# Mutating a nanobody against a DUF771 protein

The target is the DUF771 domain-containing protein from Dolosigranulum pigrum.

Target sequence: MMQTLQVNIPVPSDMVLIKRVDYEAMLTRVEREKIWTMNDLEDITGRGQRWLKENILYVYRDELDLMQGGFVKFPEKRGEQWKFEARRMSDWLDVHLKEVM

Starting nanobody, numbered sequentially along the chain: QVQLVESGGGLVQAGGSLRLSCAASGSISNIINMGWYRQAPGKQRELVATITSSGSTFYADSVKGRFTISRDNAKNTVYLQMNSLKPEDTAVYYCRHIIKREGGATKYWGQGTQVTVSS

Here is the predicted structure of the unmutated complex.
Amino acid sequence: MMQTLQVNIPVPSDMVLIKRVDYEAMLTRVEREKIWTMNDLEDITGRGQRWLKENILYVYRDELDLMQGGFVKFPEKRGEQWKFEARRMSDWLDVHLKEVM
Amino acid sequence: QVQLVESGGGLVQAGGSLRLSCAASGSISNIINMGWYRQAPGKQRELVATITSSGSTFYADSVKGRFTISRDNAKNTVYLQMNSLKPEDTAVYYCRHIIKREGGATKYWGQGTQVTVSS
């Protein structure tokens, strides 16, 4: 016969209990909702900015450009920065892995 | 399959103009991008200009302001208008299309056309 001890541990008012799978899903969402810069894209792909512009960004502009329903902010004015939605850019890179490598 | 045929190359004096054409035939639906590349003797192939299906263009710095890429969707043809040509523009010019296929994009290349600019 197995003996067990049952205890009640109150959850502090500034804390919540969540399942591990729900916690892990939340962490994944936060990480994938980040905005990447050009430096981030260079680090992730191992390619320089010129290469990325010439082989990827301007080639696939119709599907990448935020103004055309994509997820990449193409600089239009002096001083504007590249911005990439991390989740969708990562998924896009996975599909186009042969071209980036 | 897709076949690309370049035309319009030749010999021209510095400061002159040429217009290259690239006609596409075969299974040419879902074109993502059309472009021109060039390769001079002893050098790597380099981008000259690209144009997307929606008409967005991109030019290499070395040709910006002198070259103009355009397309005729009805004829499945891309053009490169080359003005103010310089001896350093001497190269074999290649047409390239990127076409969306199941599972990704496929690149198709033409055989090339020679452009020679004499000083």

All structures and binding effects here are computed by a model, not measured.

## Round 1: I32L+T52S

Against the starting design, our first incumbent, I32L+T52S likely loses heavily on binding. In the incumbent, I32 in CDR1 rests against target Y60, while T52 in CDR2 touches and hydrogen-bonds to target D62. Leucine moves a branch and serine removes a methyl group, yet these modest changes leave the model unable to place the binder reliably.

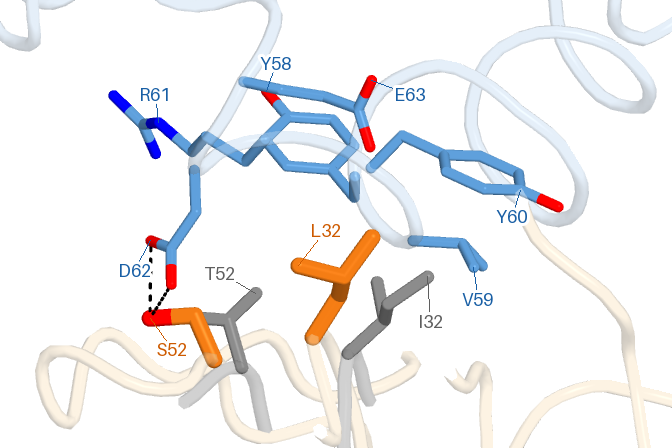
I32L and T52S near target Y60 and D62, with old side chains gray, new ones orange and target residues blue. The close-ups each come from a single predicted structure, whose polar contacts are dashed; the discussion ignores those that don't recur across predictions.

## Round 2: N33D+F58Y

In a word, the prediction for N33D+F58Y is worse. Binder N33 in CDR1 hydrogen-bonds to the backbone of target V59. Aspartate lacks the amide's donor group and keeps only the packing. In CDR2, the new tyrosine still meets target Y58 but loses target E54. A new salt bridge from binder K100 to target E63 apparently cannot compensate.

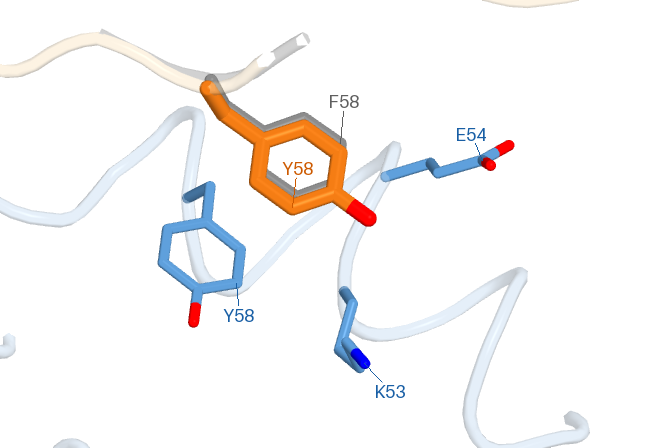
F58Y beside target E54 and Y58.

## Round 3: N33Y+T52I

Given N33Y+T52I, the nanobody will likely bind far worse. No dependable pose emerges. Tyrosine is much bulkier than the asparagine facing target V59, and isoleucine has no hydroxyl to offer target D62, so either could be responsible.

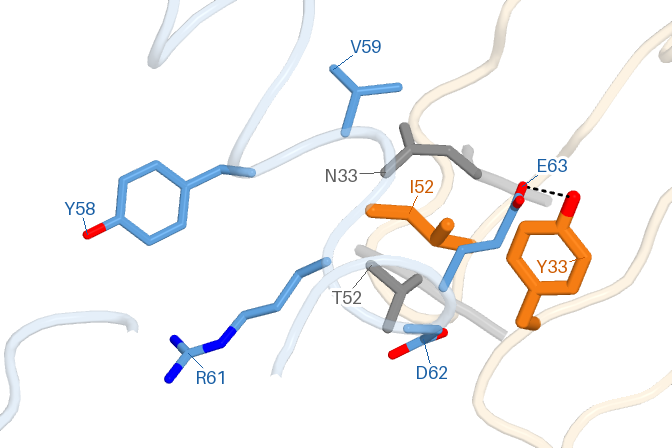
N33Y and T52I near target V59 and D62.

## Round 4: N33H

Against the incumbent, N33H likely loses on binding. Histidine still touches target V59 but misses its backbone hydrogen bond, and binder F58 slips off target E54. Binder I98 gains contact with target V59, and binder K100 pairs with target E63. As in round 2, the result suggests that asparagine's backbone bond is worth keeping.

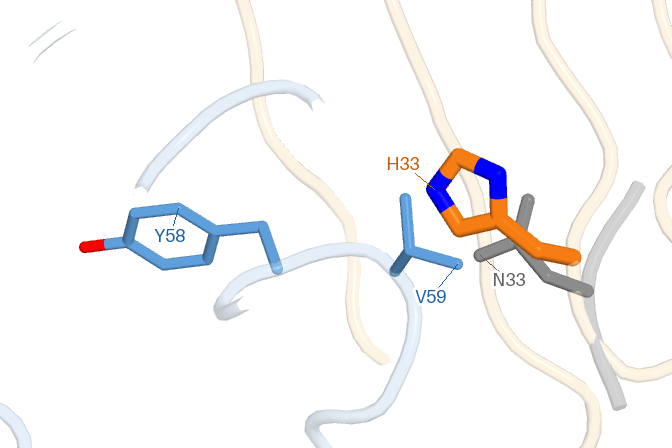
N33H beside target Y58 and V59.

## Round 5: S54H+F58L

The short forecast for S54H+F58L is much worse. Binder S54 in CDR2 hydrogen-bonds to target D62 and Q68, and histidine may be too large for that spot. Leucine also removes the ring lying against target E54 and Y58. The variant's placement is too uncertain to check either idea.

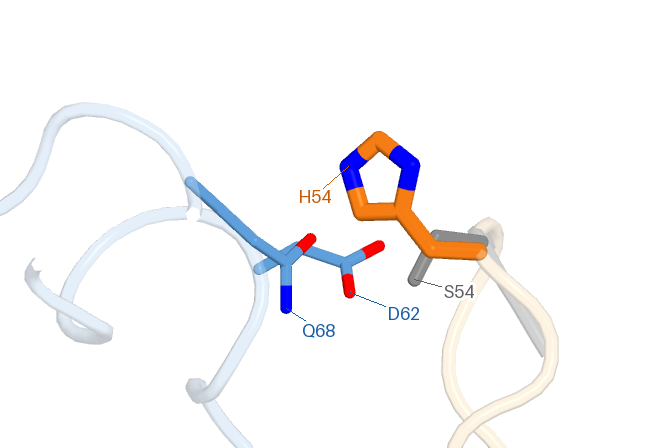
S54H laid onto the incumbent's pose, near target D62 and Q68.

## Round 6: T52S+F58L

With T52S+F58L, the nanobody will likely bind much more weakly. The model again finds no convincing arrangement. Both mutations trim CDR2 side chains, plausibly loosening the fit against target D62, E54 and Y58.

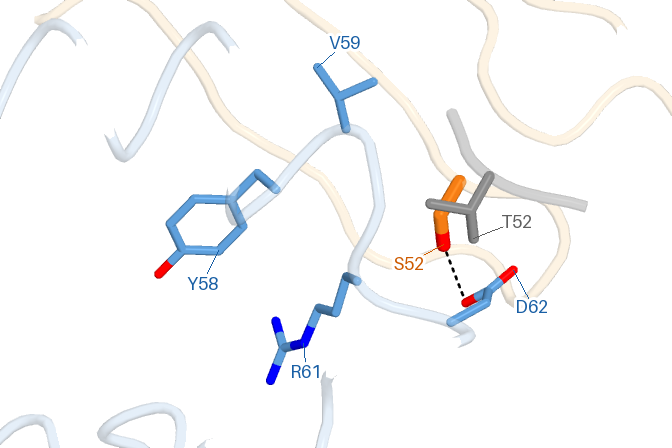
T52S near target V59 and D62.

## Round 7: I32M+I98W

I32M+I98W likely loses to the incumbent by a wide margin. Binder I32 and I98, the latter in CDR3, both lean on target Y60. Flexible methionine and bulky tryptophan preserve hydrophobicity but change shape, which may matter here. No trustworthy pose shows where they would sit.

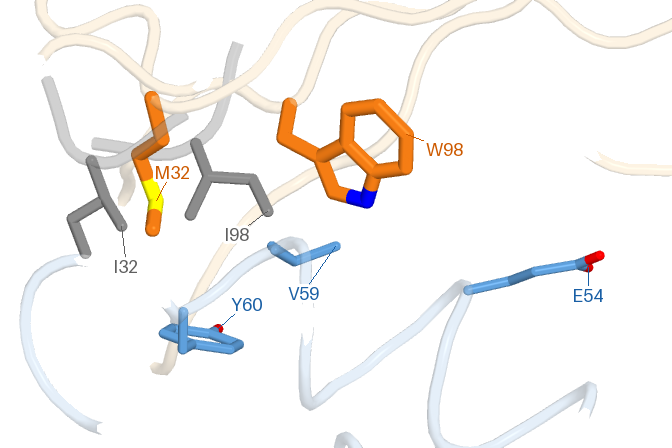
I32M and I98W near target V59 and Y60.

## Round 8: S53N+K100Y

Summed up, S53N+K100Y is predicted to be far worse. Binder S53 in CDR2 bonds to target D62 through its backbone, and K100 in CDR3 just grazes target E63. The mutations enlarge the former and remove a positive charge near an acid, but the docking is too uncertain to assign blame.

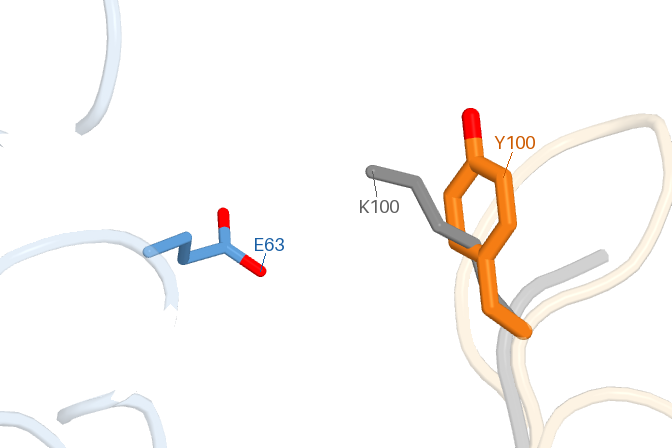
K100Y laid onto the incumbent's pose, near target E63.

## Round 9: I32L+S54T

Give the binder I32L+S54T, and it will likely bind far worse. Leucine reshapes the side chain facing target Y60, while threonine keeps the hydroxyl near target D62 but adds a potentially crowding methyl. Even this conservative pair yields no reliable complex.

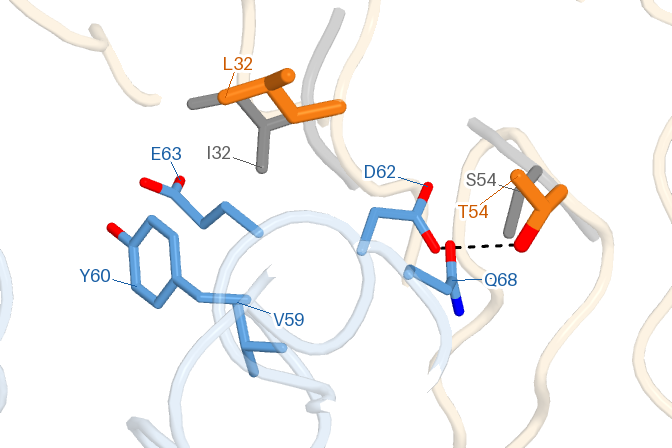
I32L and S54T near target Y60, D62 and Q68.

## Round 10: F58W

Against the incumbent, F58W likely loses on binding. Tryptophan keeps the contact with target Y58 but gives up target E54, although the backbone of binder A105 gains a hydrogen bond to target E99. The larger ring seems to fit this helical surface less well.

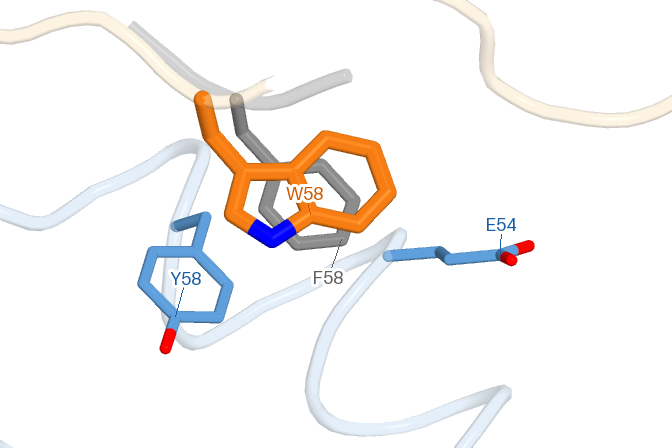
F58W beside target E54 and Y58.

## Round 11: I32Y+S54G

The predicted verdict on I32Y+S54G is much worse. Tyrosine makes new hydrogen bonds to target Y60 and E63, and binder K100 forms its salt bridge. Glycine, however, retains only a backbone bond to target D62, losing serine's other bonds to target D62 and Q68. Binder S53 also trades its backbone bond to target D62 for a side-chain one. The disturbed CDR2 network may outweigh the gains.

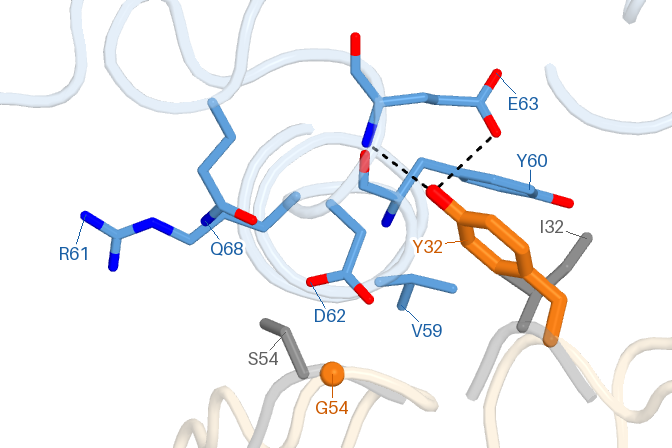
I32Y and S54G near target Y60, D62, E63 and Q68.

## Round 12: A105H

Given A105H, the nanobody will likely bind the target better. This CDR3 alanine only brushes target Y60 and E99. Histidine reaches far enough to nestle against target Y60 and H96 and hydrogen-bond to target E63, H96 and E99, with its backbone also bonding to E99. Binder S53 adds a bond to target D62.

A ring that can both stack and hydrogen-bond appears well suited to this aromatic, acidic patch. The A105H design becomes the incumbent.

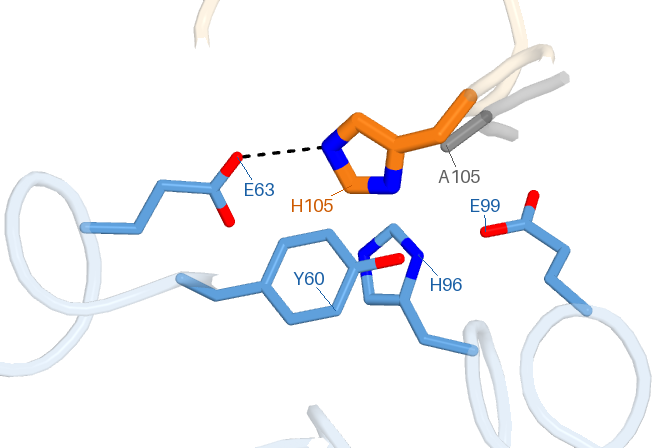
A105H among target Y60, E63, H96 and E99.

## Round 13: T52A+F58R

Against the new incumbent, T52A+F58R likely loses badly. Alanine cannot make threonine's hydrogen bond to target D62. Arginine could in principle pair with target E54, but it sacrifices the aromatic ring beside target Y58. The model settles on no credible pose.

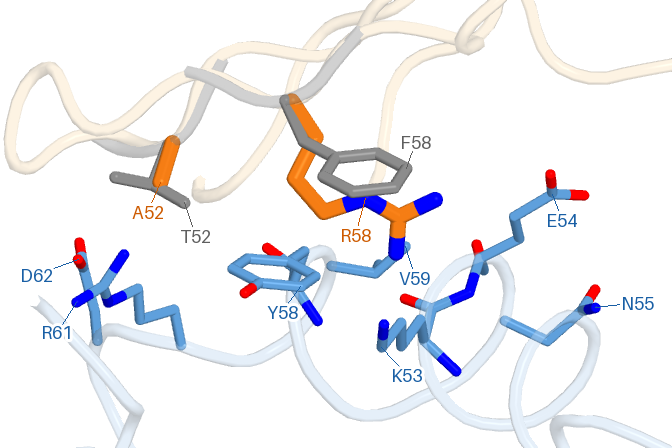
T52A and F58R laid onto the incumbent's pose, near target E54, Y58 and D62.

## Round 14: T50Y

In brief, T50Y is expected to be far worse. Binder T50 in CDR2 hardly reaches target Y58 and V59. Tyrosine presses against both and hydrogen-bonds to the backbone of target E54 and V59, while binder H105 loses a bond to target E99. These contacts do not explain so large a drop, though the added bulk may strain the fit.

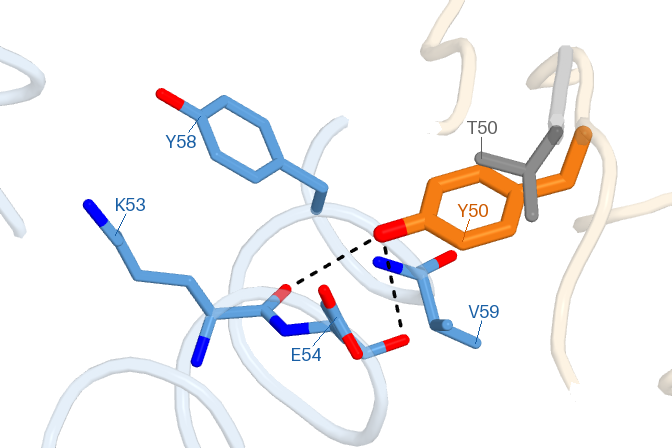
T50Y beside target E54, Y58 and V59.

## Round 15: F58W+H105M

With F58W+H105M, the nanobody will likely bind far worse. Tryptophan touches both target E54 and Y58 this time. Methionine preserves the packing against target Y60 and H96 but loses all of histidine's hydrogen bonds. That loss probably matters, although F58W was already unfavorable alone.

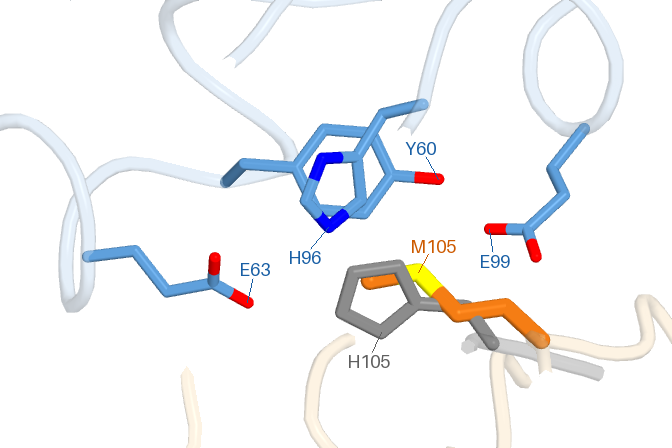
H105M among target Y60, E63, H96 and E99.

## Round 16: F58L

Against the incumbent, F58L likely loses on binding. Leucine still reaches target E54 and Y58, and the only lost contact is a hydrogen bond from binder S53 to target D62. Since both smaller and larger replacements fall short, phenylalanine's particular size and flat shape may be what fits.

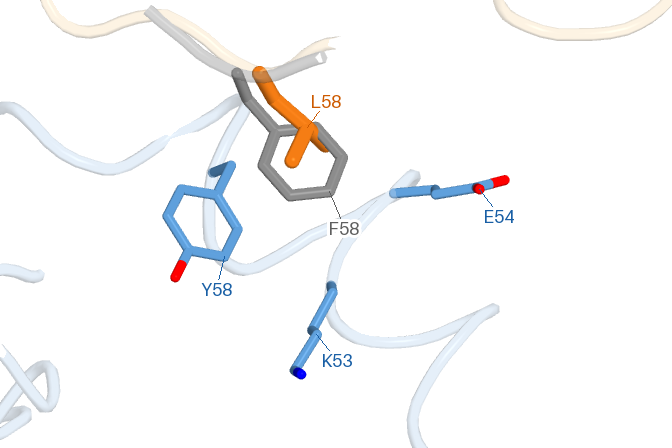
F58L beside target E54 and Y58.

## Round 17: G104H+K107Q

In a word, the prediction for G104H+K107Q is better. Both positions lie in CDR3. Glycine scarcely meets target E99, whereas histidine hydrogen-bonds to it. Glutamine, like the lysine before it, only skims target Y60, E99 and V100, now along with M101. Binder H105 also closes against target E99, and binder K100 forms its salt bridge with target E63.

The new hydrogen bond is a plausible contributor, but neither mutation is tested alone. Both carry forward.

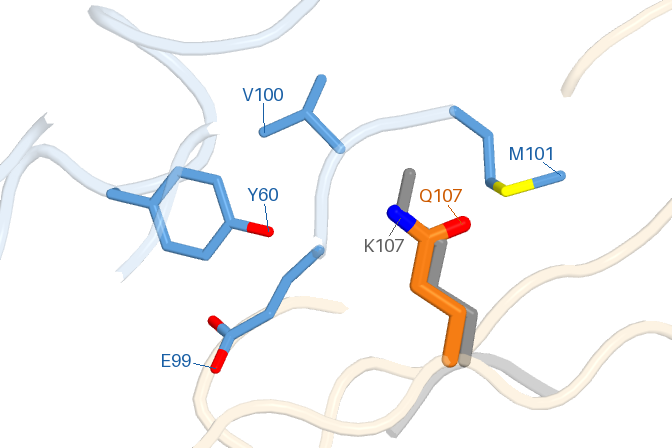
K107Q near target Y60, E99, V100 and M101.

## The resulting design

The best design overall carries G104H+A105H+K107Q. It is predicted to bind far better than the start, with a confidently modelled interface.

Final sequence: QVQLVESGGGLVQAGGSLRLSCAASGSISNIINMGWYRQAPGKQRELVATITSSGSTFYADSVKGRFTISRDNAKNTVYLQMNSLKPEDTAVYYCRHIIKREGHHTQYWGQGTQVTVSS

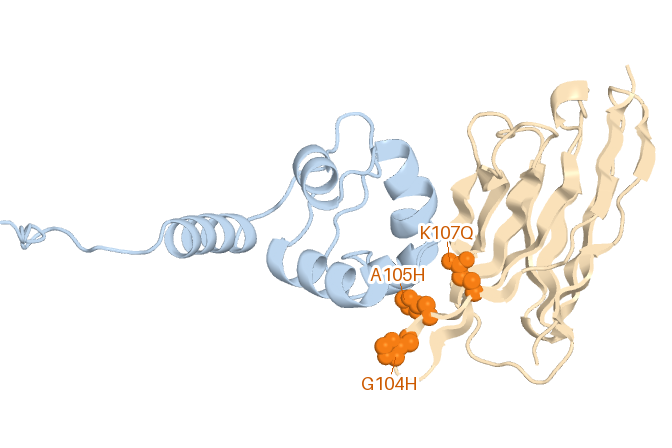
The whole final complex, with the target pale blue, the binder pale orange and the side chains that differ from the start as orange spheres.

## What this target wants from a binder

The predictions favor preserving the CDR1 and CDR2 contacts with the target's helical surface. Target D62 is held by the small hydroxyl-bearing binder residues T52, S53 and S54, and the backbone of target V59 by the amide of binder N33. Binder I32 and I98 supply branched hydrophobic side chains for target Y60. Binder F58 lays its ring against target E54 and Y58, with framework L47 also touching target E54.

The predicted gains lie in CDR3, where polar side chains meet target E63, H96 and E99. Histidine at binder position 105 has the clearest support, while H104 and Q107 are supported only together. Binder K100 offers a positive charge to target E63, though that salt bridge also appears in losing variants.

The predictions argue against replacing binder N33 or F58, putting a bulky ring at position 50, or stripping hydrogen bonds from position 105. Changes at binder positions 32, 52, 53, 54 and 98 also fare poorly, even conservative ones, but they are tested only in pairs, so their individual costs remain unknown.